Target, a CHAT domain-containing protein from Hyellaceae: MATSRVDLLNPNPHTAYFSTIILEDRTAVIVNFPGGKTKIVWHKNKGKAAVTQEINQFRRGLENFYTQFDLALGQNLYRWLIQPFAKDLQQEQITTLVFIQDGLLRSIPMAALHDGKQFLIQKYAIALPLV

Starting nanobody, numbered sequentially like the target: QVQLVESGGGLVQAGGSLRLSCAASGSFSSILAMGWYRQAPGKQREVVATSFVNGPPTYADSVKGRFTISRDNDKNTVDLQMNNLKPEDTADYYCRALVSRSSRDLYDYWGQGTQVTVSS

In silico complex, binder last:
Amino acid sequence: MATSRVDLLNPNPHTAYFSTIILEDRTAVIVNFPGGKTKIVWHKNKGKAAVTQEINQFRRGLENFYTQFDLALGQNLYRWLIQPFAKDLQQEQITTLVFIQDGLLRSIPMAALHDGKQFLIQKYAIALPLV
Amino acid sequence: QVQLVESGGGLVQAGGSLRLSCAASGSFSSILAMGWYRQAPGKQREVVATSFVNGPPTYADSVKGRFTISRDNDKNTVDLQMNNLKPEDTADYYCRALVSRSSRDLYDYWGQGTQVTVSS
Repeated sequence: MATSRVDLLNPNPHTAYFSTIILEDRTAVIVNFPGGKTKIVWHKNKGKAAVTQEINQFRRGLENFYTQFDLALGQNLYRWLIQPFAKDLQQEQITTLVFIQDGLLRSIPMAALHDGKQFLIQKYAIALPLV
Repeated sequence: QVQLVESGGGLVQAGGSLRLSCAASGSFSSILAMGWYRQAPGKQREVVATSFVNGPPTYADSVKGRFTISRDNDKNTVDLQMNNLKPEDTADYYCRALVSRSSRDLYDYWGQGTQVTVSS
């Protein structure tokens, strides 16, 4: 069951709600926009193992102080998590991203994702409520 | 323009506890990670614990279960609770903040360090 909650009925006019379904061989990214509009994108090459590895590389990159941080690490995550929805976010005048996280996505430092021009925290308020 | 000030270091007996605190001040808008690093005499600086803007912290294997990092976003502080201290924990401890100041660059800010000495 991908979604089942009343909180998917989005009353906030400038907030988008992100959630995921992470399977062994693929991941769905699900976004709820104001007025109850929902968009789902599947990523067949983003199974649990691949996502875990990508998250770990990203977090280790932020810890590393010996070399300059590789922006590509945050850009790769942005490309599949956020970029498929970037046009919708702009059209809906979204200013706040809420990540309804379970499992692996709770570990992603979302503020450090990068769209190629700037960091995600420079564009949006970011919230990660606890379950 | 970010300044980090560490406090809480000192001399402690093996098995004891210390709490380090790092207060961040100045003009900052996007701290992506804060952490504690240490350098013992004659050794390279190593990561001790990292607090990310979200998600669980990470710890060096040598301190896991003994040290706890915590972050207070209201006070802009990051603390390191160090329990069951061992002589091998003796080092200068440094606070680090990784900050986004521009659209493309991340900057490291470091405190001046605080000395922790664990006597046997």

All structures and binding effects here were predicted from modelled interfaces, not measured.

## Variant 1: G55A and D105T

With G55A in CDR2 and D105T in CDR3, computed binding went up. Glycine 55 had formed a backbone hydrogen bond with target R106, whereas alanine laid its methyl group against target P109. Nearby, binder N54 moved its hydrogen bonding from the backbone of target I108 and M110 to that of I126. Binder residue 105 only grazed target F119 in either form. The CDR2 adjustment was the likelier cause, though neither mutation was tested alone. Both were kept.

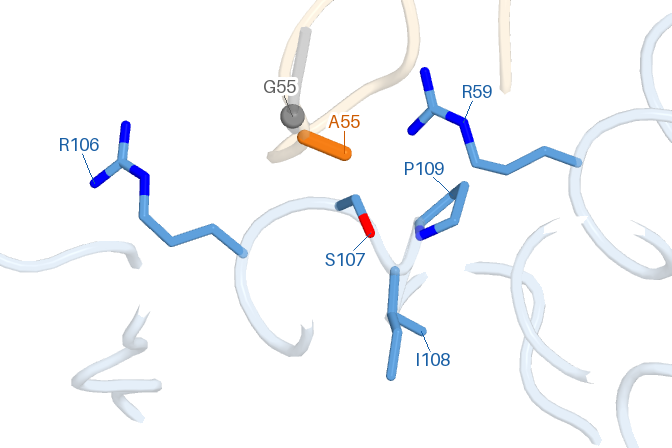
G55A near target R106 and P109, with the old side chain gray, the new one orange and target residues blue. These views use one predicted model apiece and draw its polar contacts as dashes; a bond that most other predictions lack is treated as absent in the text.

## Variant 2: L32I and L106K

Predicted affinity decreased sharply with L32I in CDR1 and L106K in CDR3. Binder residue 32 shifted from target A111 and A112 to A112 and F119. Leucine 106 had rested against target F69 and F119, but lysine found no lasting contact. A charged side chain probably suited that aromatic patch poorly. Variant 1 remained the best design so far.

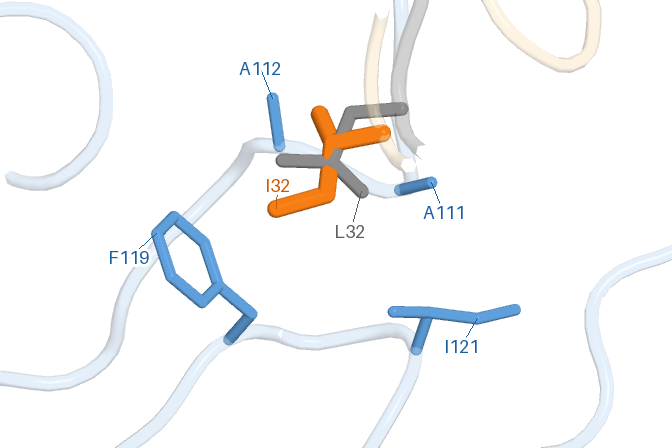
L32I beside target A111, A112, F119 and I121.

## Variant 3: T50S and L106Y

T50S in CDR2, paired with L106Y, ranked far worse and was dropped. Binder T50 had both touched and hydrogen-bonded to target E63; serine retained the hydroxyl but lacked the methyl group. Tyrosine may have been too large for leucine's place against target F69 and F119. The complex could not be modelled reliably, so these explanations remained guesses.

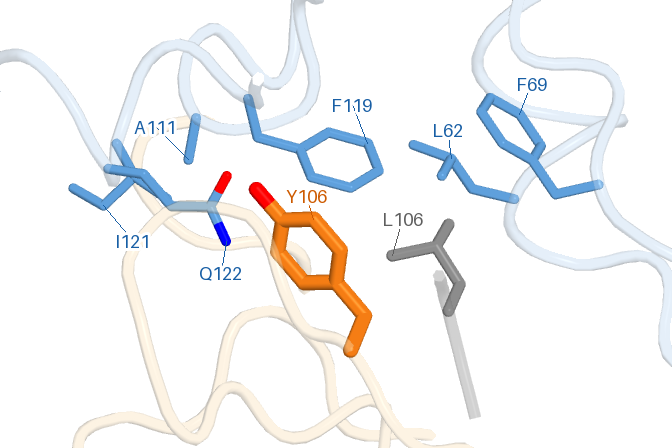
L106Y near target F69 and F119, with the variant overlaid on the earlier design's pose.

## Variant 4: P56V and L106V

The combination of P56V in CDR2 and L106V was computed to be strongly unfavorable and was discarded. Binder P56 had lain against target R106 and S107, with its backbone hydrogen-bonded to target R59. Valine removed the ring's restraint there, and at binder position 106 it offered less reach toward the target phenylalanines. No dependable binding geometry emerged to show which mattered.

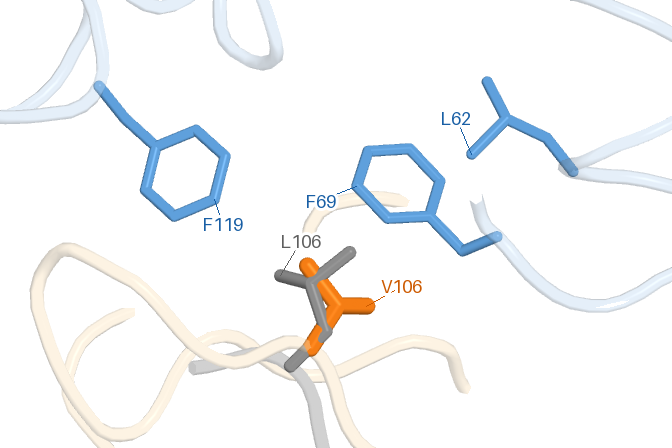
L106V with target L62, F69 and F119.

## Variant 5: N54S and R96N

Computed binding went down steeply with N54S in CDR2 and R96N in CDR3, and neither was kept. Binder N54 had hydrogen-bonded to the backbone of target I126, and binder R96 to the backbone of target L62, E63 and N64. The shorter replacements may have fallen short of these partners, although the variant's placement was too uncertain to tell.

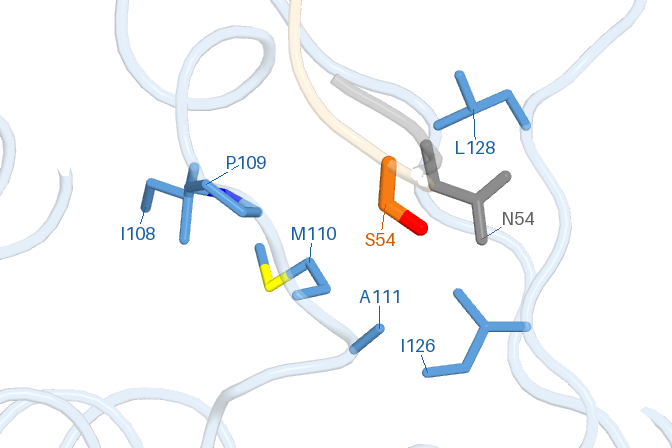
N54S near target I126 and L128, with the variant superimposed on the earlier design's pose.

## Variant 6: S30Y and T50S

S30Y in CDR1 together with T50S ranked much worse and was set aside. Binder S30 had only brushed target I121, so tyrosine added bulk at the interface's edge. No trustworthy model of the complex resulted. A second large loss involving T50S cast suspicion on trimming that partner of target E63, but did not isolate it.

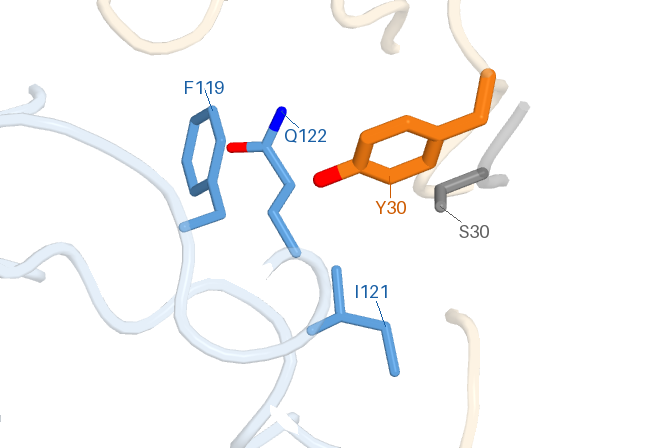
S30Y near target F119, I121 and Q122.

## Variant 7: S30D, L32N, F52W and S102L

Predicted affinity fell greatly with S30D, L32N, F52W and S102L, and all were rejected. These placed a charge near target I121, a polar amide by target A111 and A112, and a larger ring where binder F52 had met target R59, L62 and P109. In CDR3, binder S102 had bonded to target Q122 through its backbone. With the new arrangement unresolved, no single mutation could be blamed.

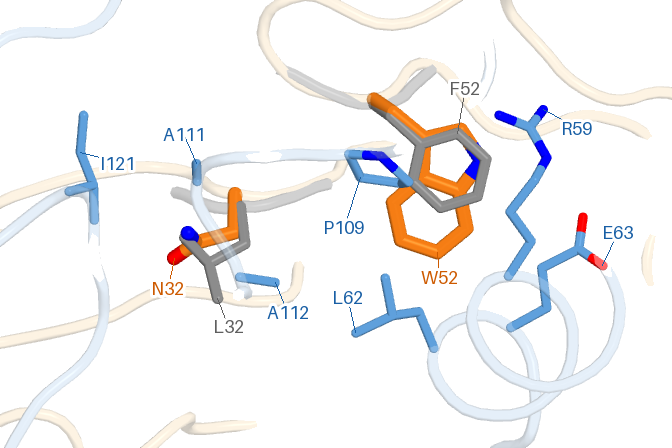
F52W and L32N near target L62, P109, A111 and A112, with the variant laid over the earlier design's pose.

## Variant 8: L32I and S103P

L32I returned alongside S103P in CDR3, and the pair was computed to be favorable. Isoleucine kept the contact with target A111 but not A112. Proline preserved the backbone hydrogen bond to target H114 and added contact with target Q118; its ring may also have steadied the loop. Both were carried forward as the best design so far. This outcome also pointed toward L106K as the liability in variant 2.

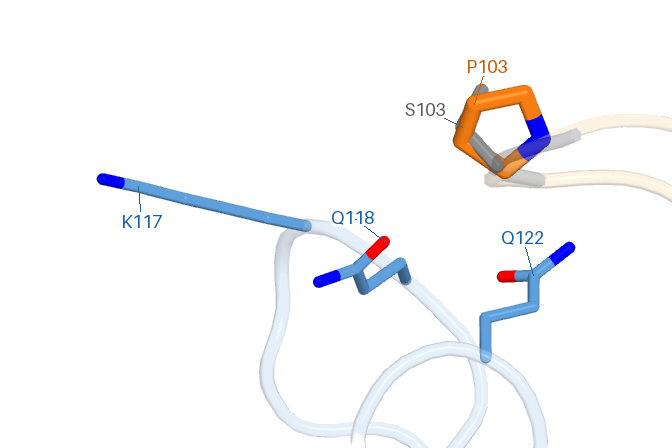
S103P beside target K117, Q118 and Q122.

## Variant 9: I32W, F52Y, L106V and D108V

The variant carrying I32W, F52Y, L106V and D108V ranked far worse and went no further. Tryptophan may have crowded the site by target A111, while valine again shortened binder residue 106. Tyrosine added a hydroxyl to the ring beside target L62, and binder D108 in CDR3 had scarcely reached target F65. The modelled complex was too doubtful to separate these effects.

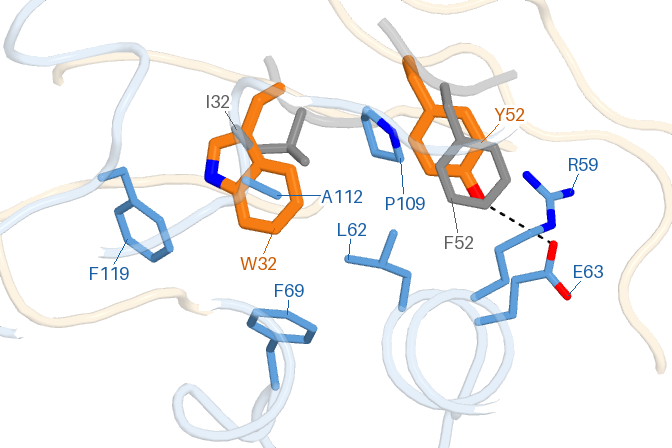
I32W and F52Y among target R59, L62, P109, A112 and F119.

## Variant 10: L106D

L106D alone sent computed binding far down. Aspartate held no stable target contact where leucine had met target F69 and F119. The disturbance also reached CDR2, where binder T50 lost target E63 and binder P56 lost its bond to target R59. This single mutation supported the inference that the aromatic patch needed a nonpolar partner, and leucine was retained.

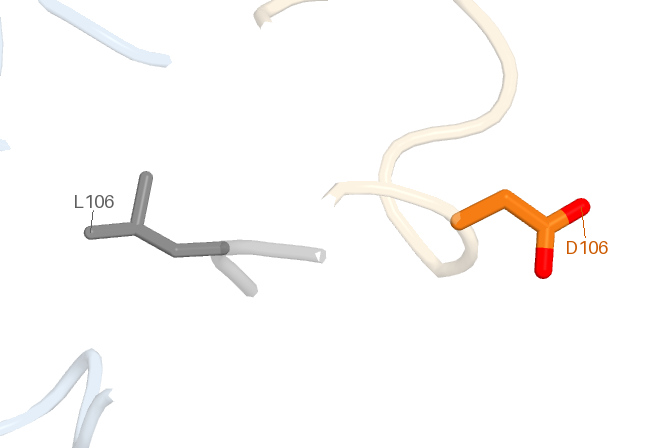
L106D, with the old binder overlaid on the new pose and no target residue close enough to draw.

## Variant 11: F52L and T58N

Predicted affinity decreased with F52L and T58N, both in CDR2. Leucine still touched target R59, L62 and P109, while binder residue 58 switched its hydrogen bond from target R59 to E63. These contacts did not explain the decline. Variant 8 stayed the best design so far.

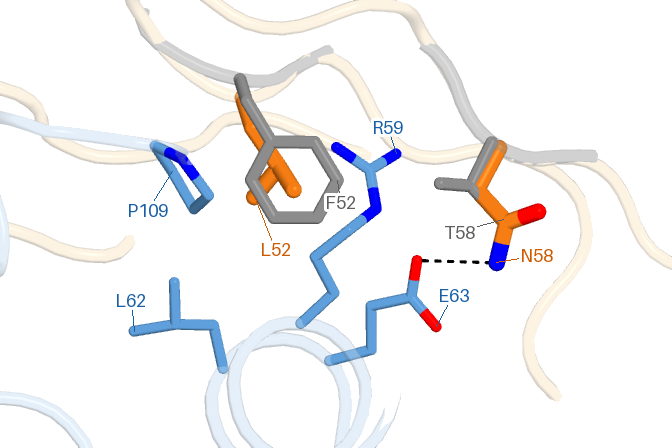
F52L and T58N with target R59, L62, E63 and P109.

## Variant 12: T58N

On its own, T58N ranked better and was adopted. Asparagine again exchanged threonine's hydrogen bond to target R59 for one to target E63, whose carboxylate is a natural acceptor for an amide. The comparison traced the loss in variant 11 to F52L, suggesting that an aromatic ring filled that site better than leucine despite having the same neighbors.

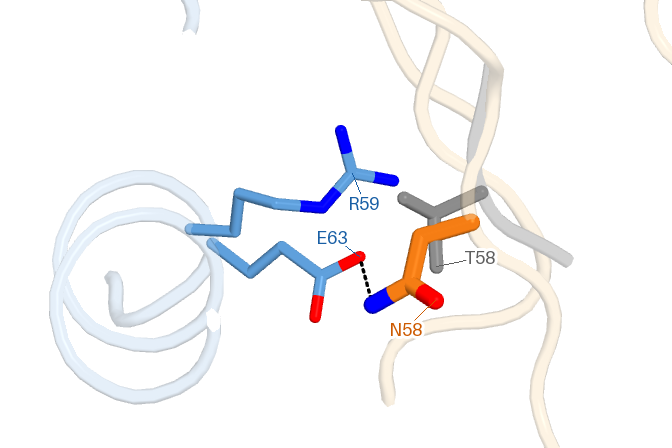
T58N beside target R59 and E63.

## Variant 13: F28I and F52Y

F28I in CDR1 combined with F52Y was computed to be unfavorable, and neither was retained. Binder residue 28 had no consistent target contact before or after. Tyrosine kept target P109 but lost R59 and L62, and binder P56 lost its bond to target R59. The ring appeared poorly seated in this setting, although F28I could have acted indirectly.

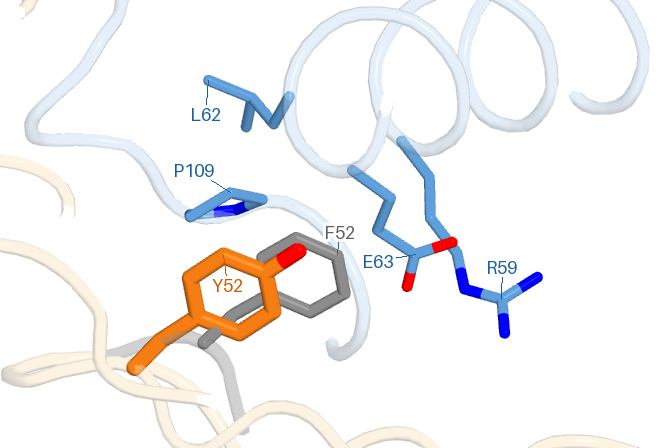
F52Y with target R59, L62, E63 and P109.

## Variant 14: F52Y, P56I, S100I and Y107R

Computed binding went up with F52Y, P56I, S100I and Y107R, and all were carried forward. This time tyrosine kept target R59, L62 and P109 and also hydrogen-bonded to E63. Binder I56 lay against target R106 and S107, trading proline's backbone bond to target R59 for one to R106, perhaps through the backbone NH that proline lacks.

In CDR3, binder residue 100 gave up a hydrogen bond to target Q122 for nonpolar contact with target F119. Binder residue 107 made no lasting contact in either form. A reshaped CDR2 may have accommodated the tyrosine, but the gain belonged to the set.

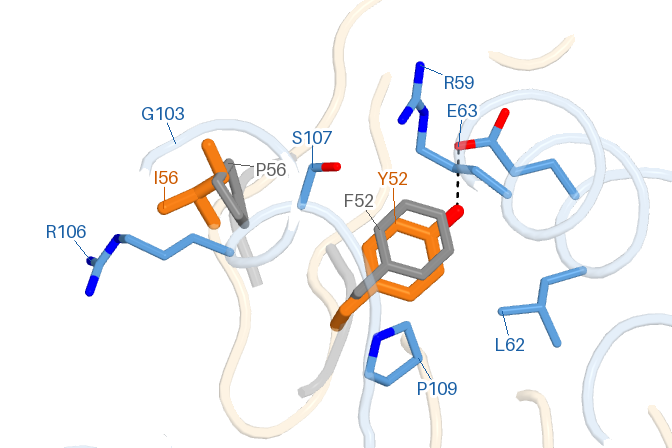
F52Y and P56I among target R59, L62, E63, R106, S107 and P109.

## Variant 15: L98N

L98N in CDR3 ranked worse and was not kept. Leucine had sat against target L62, which asparagine hardly reached, and binder Y52 also lost some contact with target E63. Binder R96 gained contacts, but these apparently did not offset the weakened hydrophobic pairing.

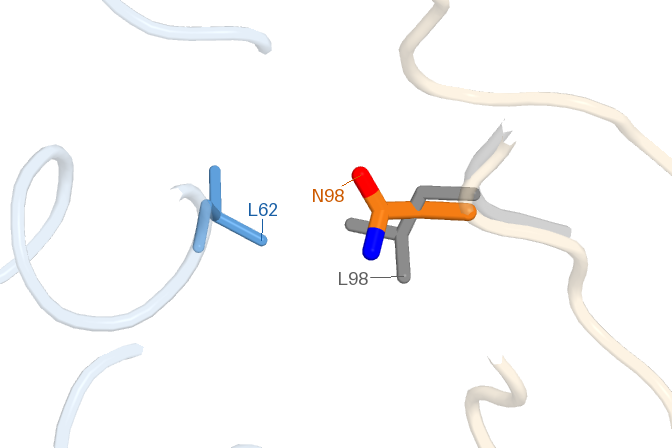
L98N beside target L62.

## The best design

Variant 14 was the best overall and ranked far better than the start, with a confidently predicted interface. It carried L32I, F52Y, G55A, P56I, T58N, S100I, S103P, D105T and Y107R.

Final sequence: QVQLVESGGGLVQAGGSLRLSCAASGSFSSIIAMGWYRQAPGKQREVVATSYVNAIPNYADSVKGRFTISRDNDKNTVDLQMNNLKPEDTADYYCRALVIRSPRTLRDYWGQGTQVTVSS

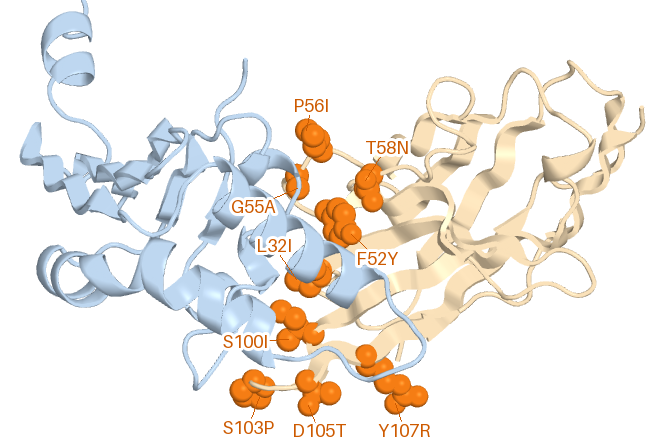
The final complex, with the target pale blue, the binder pale orange and side chains that differ from the start as orange spheres.

## What the target wants

The predictions favored nonpolar cover for the target's hydrophobic residues: binder L106 against target F69 and F119, binder L98 against target L62, and, less directly tested, binder I100 against target F119 and binder I32 by target P109 and A111. Binder position 52 did best with an aromatic ring, with tyrosine succeeding only alongside the other mutations of variant 14. Binder framework residues Y37, R45 and W110 covered target F65 and were never varied.

The modelled polar contacts centered on target E63, which took hydrogen bonds from binder T50, Y52 and N58. Binder N54 and R96 bonded to the target's backbone, and binder A55, I56 and P103 supplied nonpolar contacts from the loops.

The clearest predicted liabilities were aspartate at binder position 106, asparagine at 98 and leucine at 52. Every other replacement of binder L106 also accompanied a large computed loss, as did shortening binder T50, N54 or R96, though these were tested only in combination.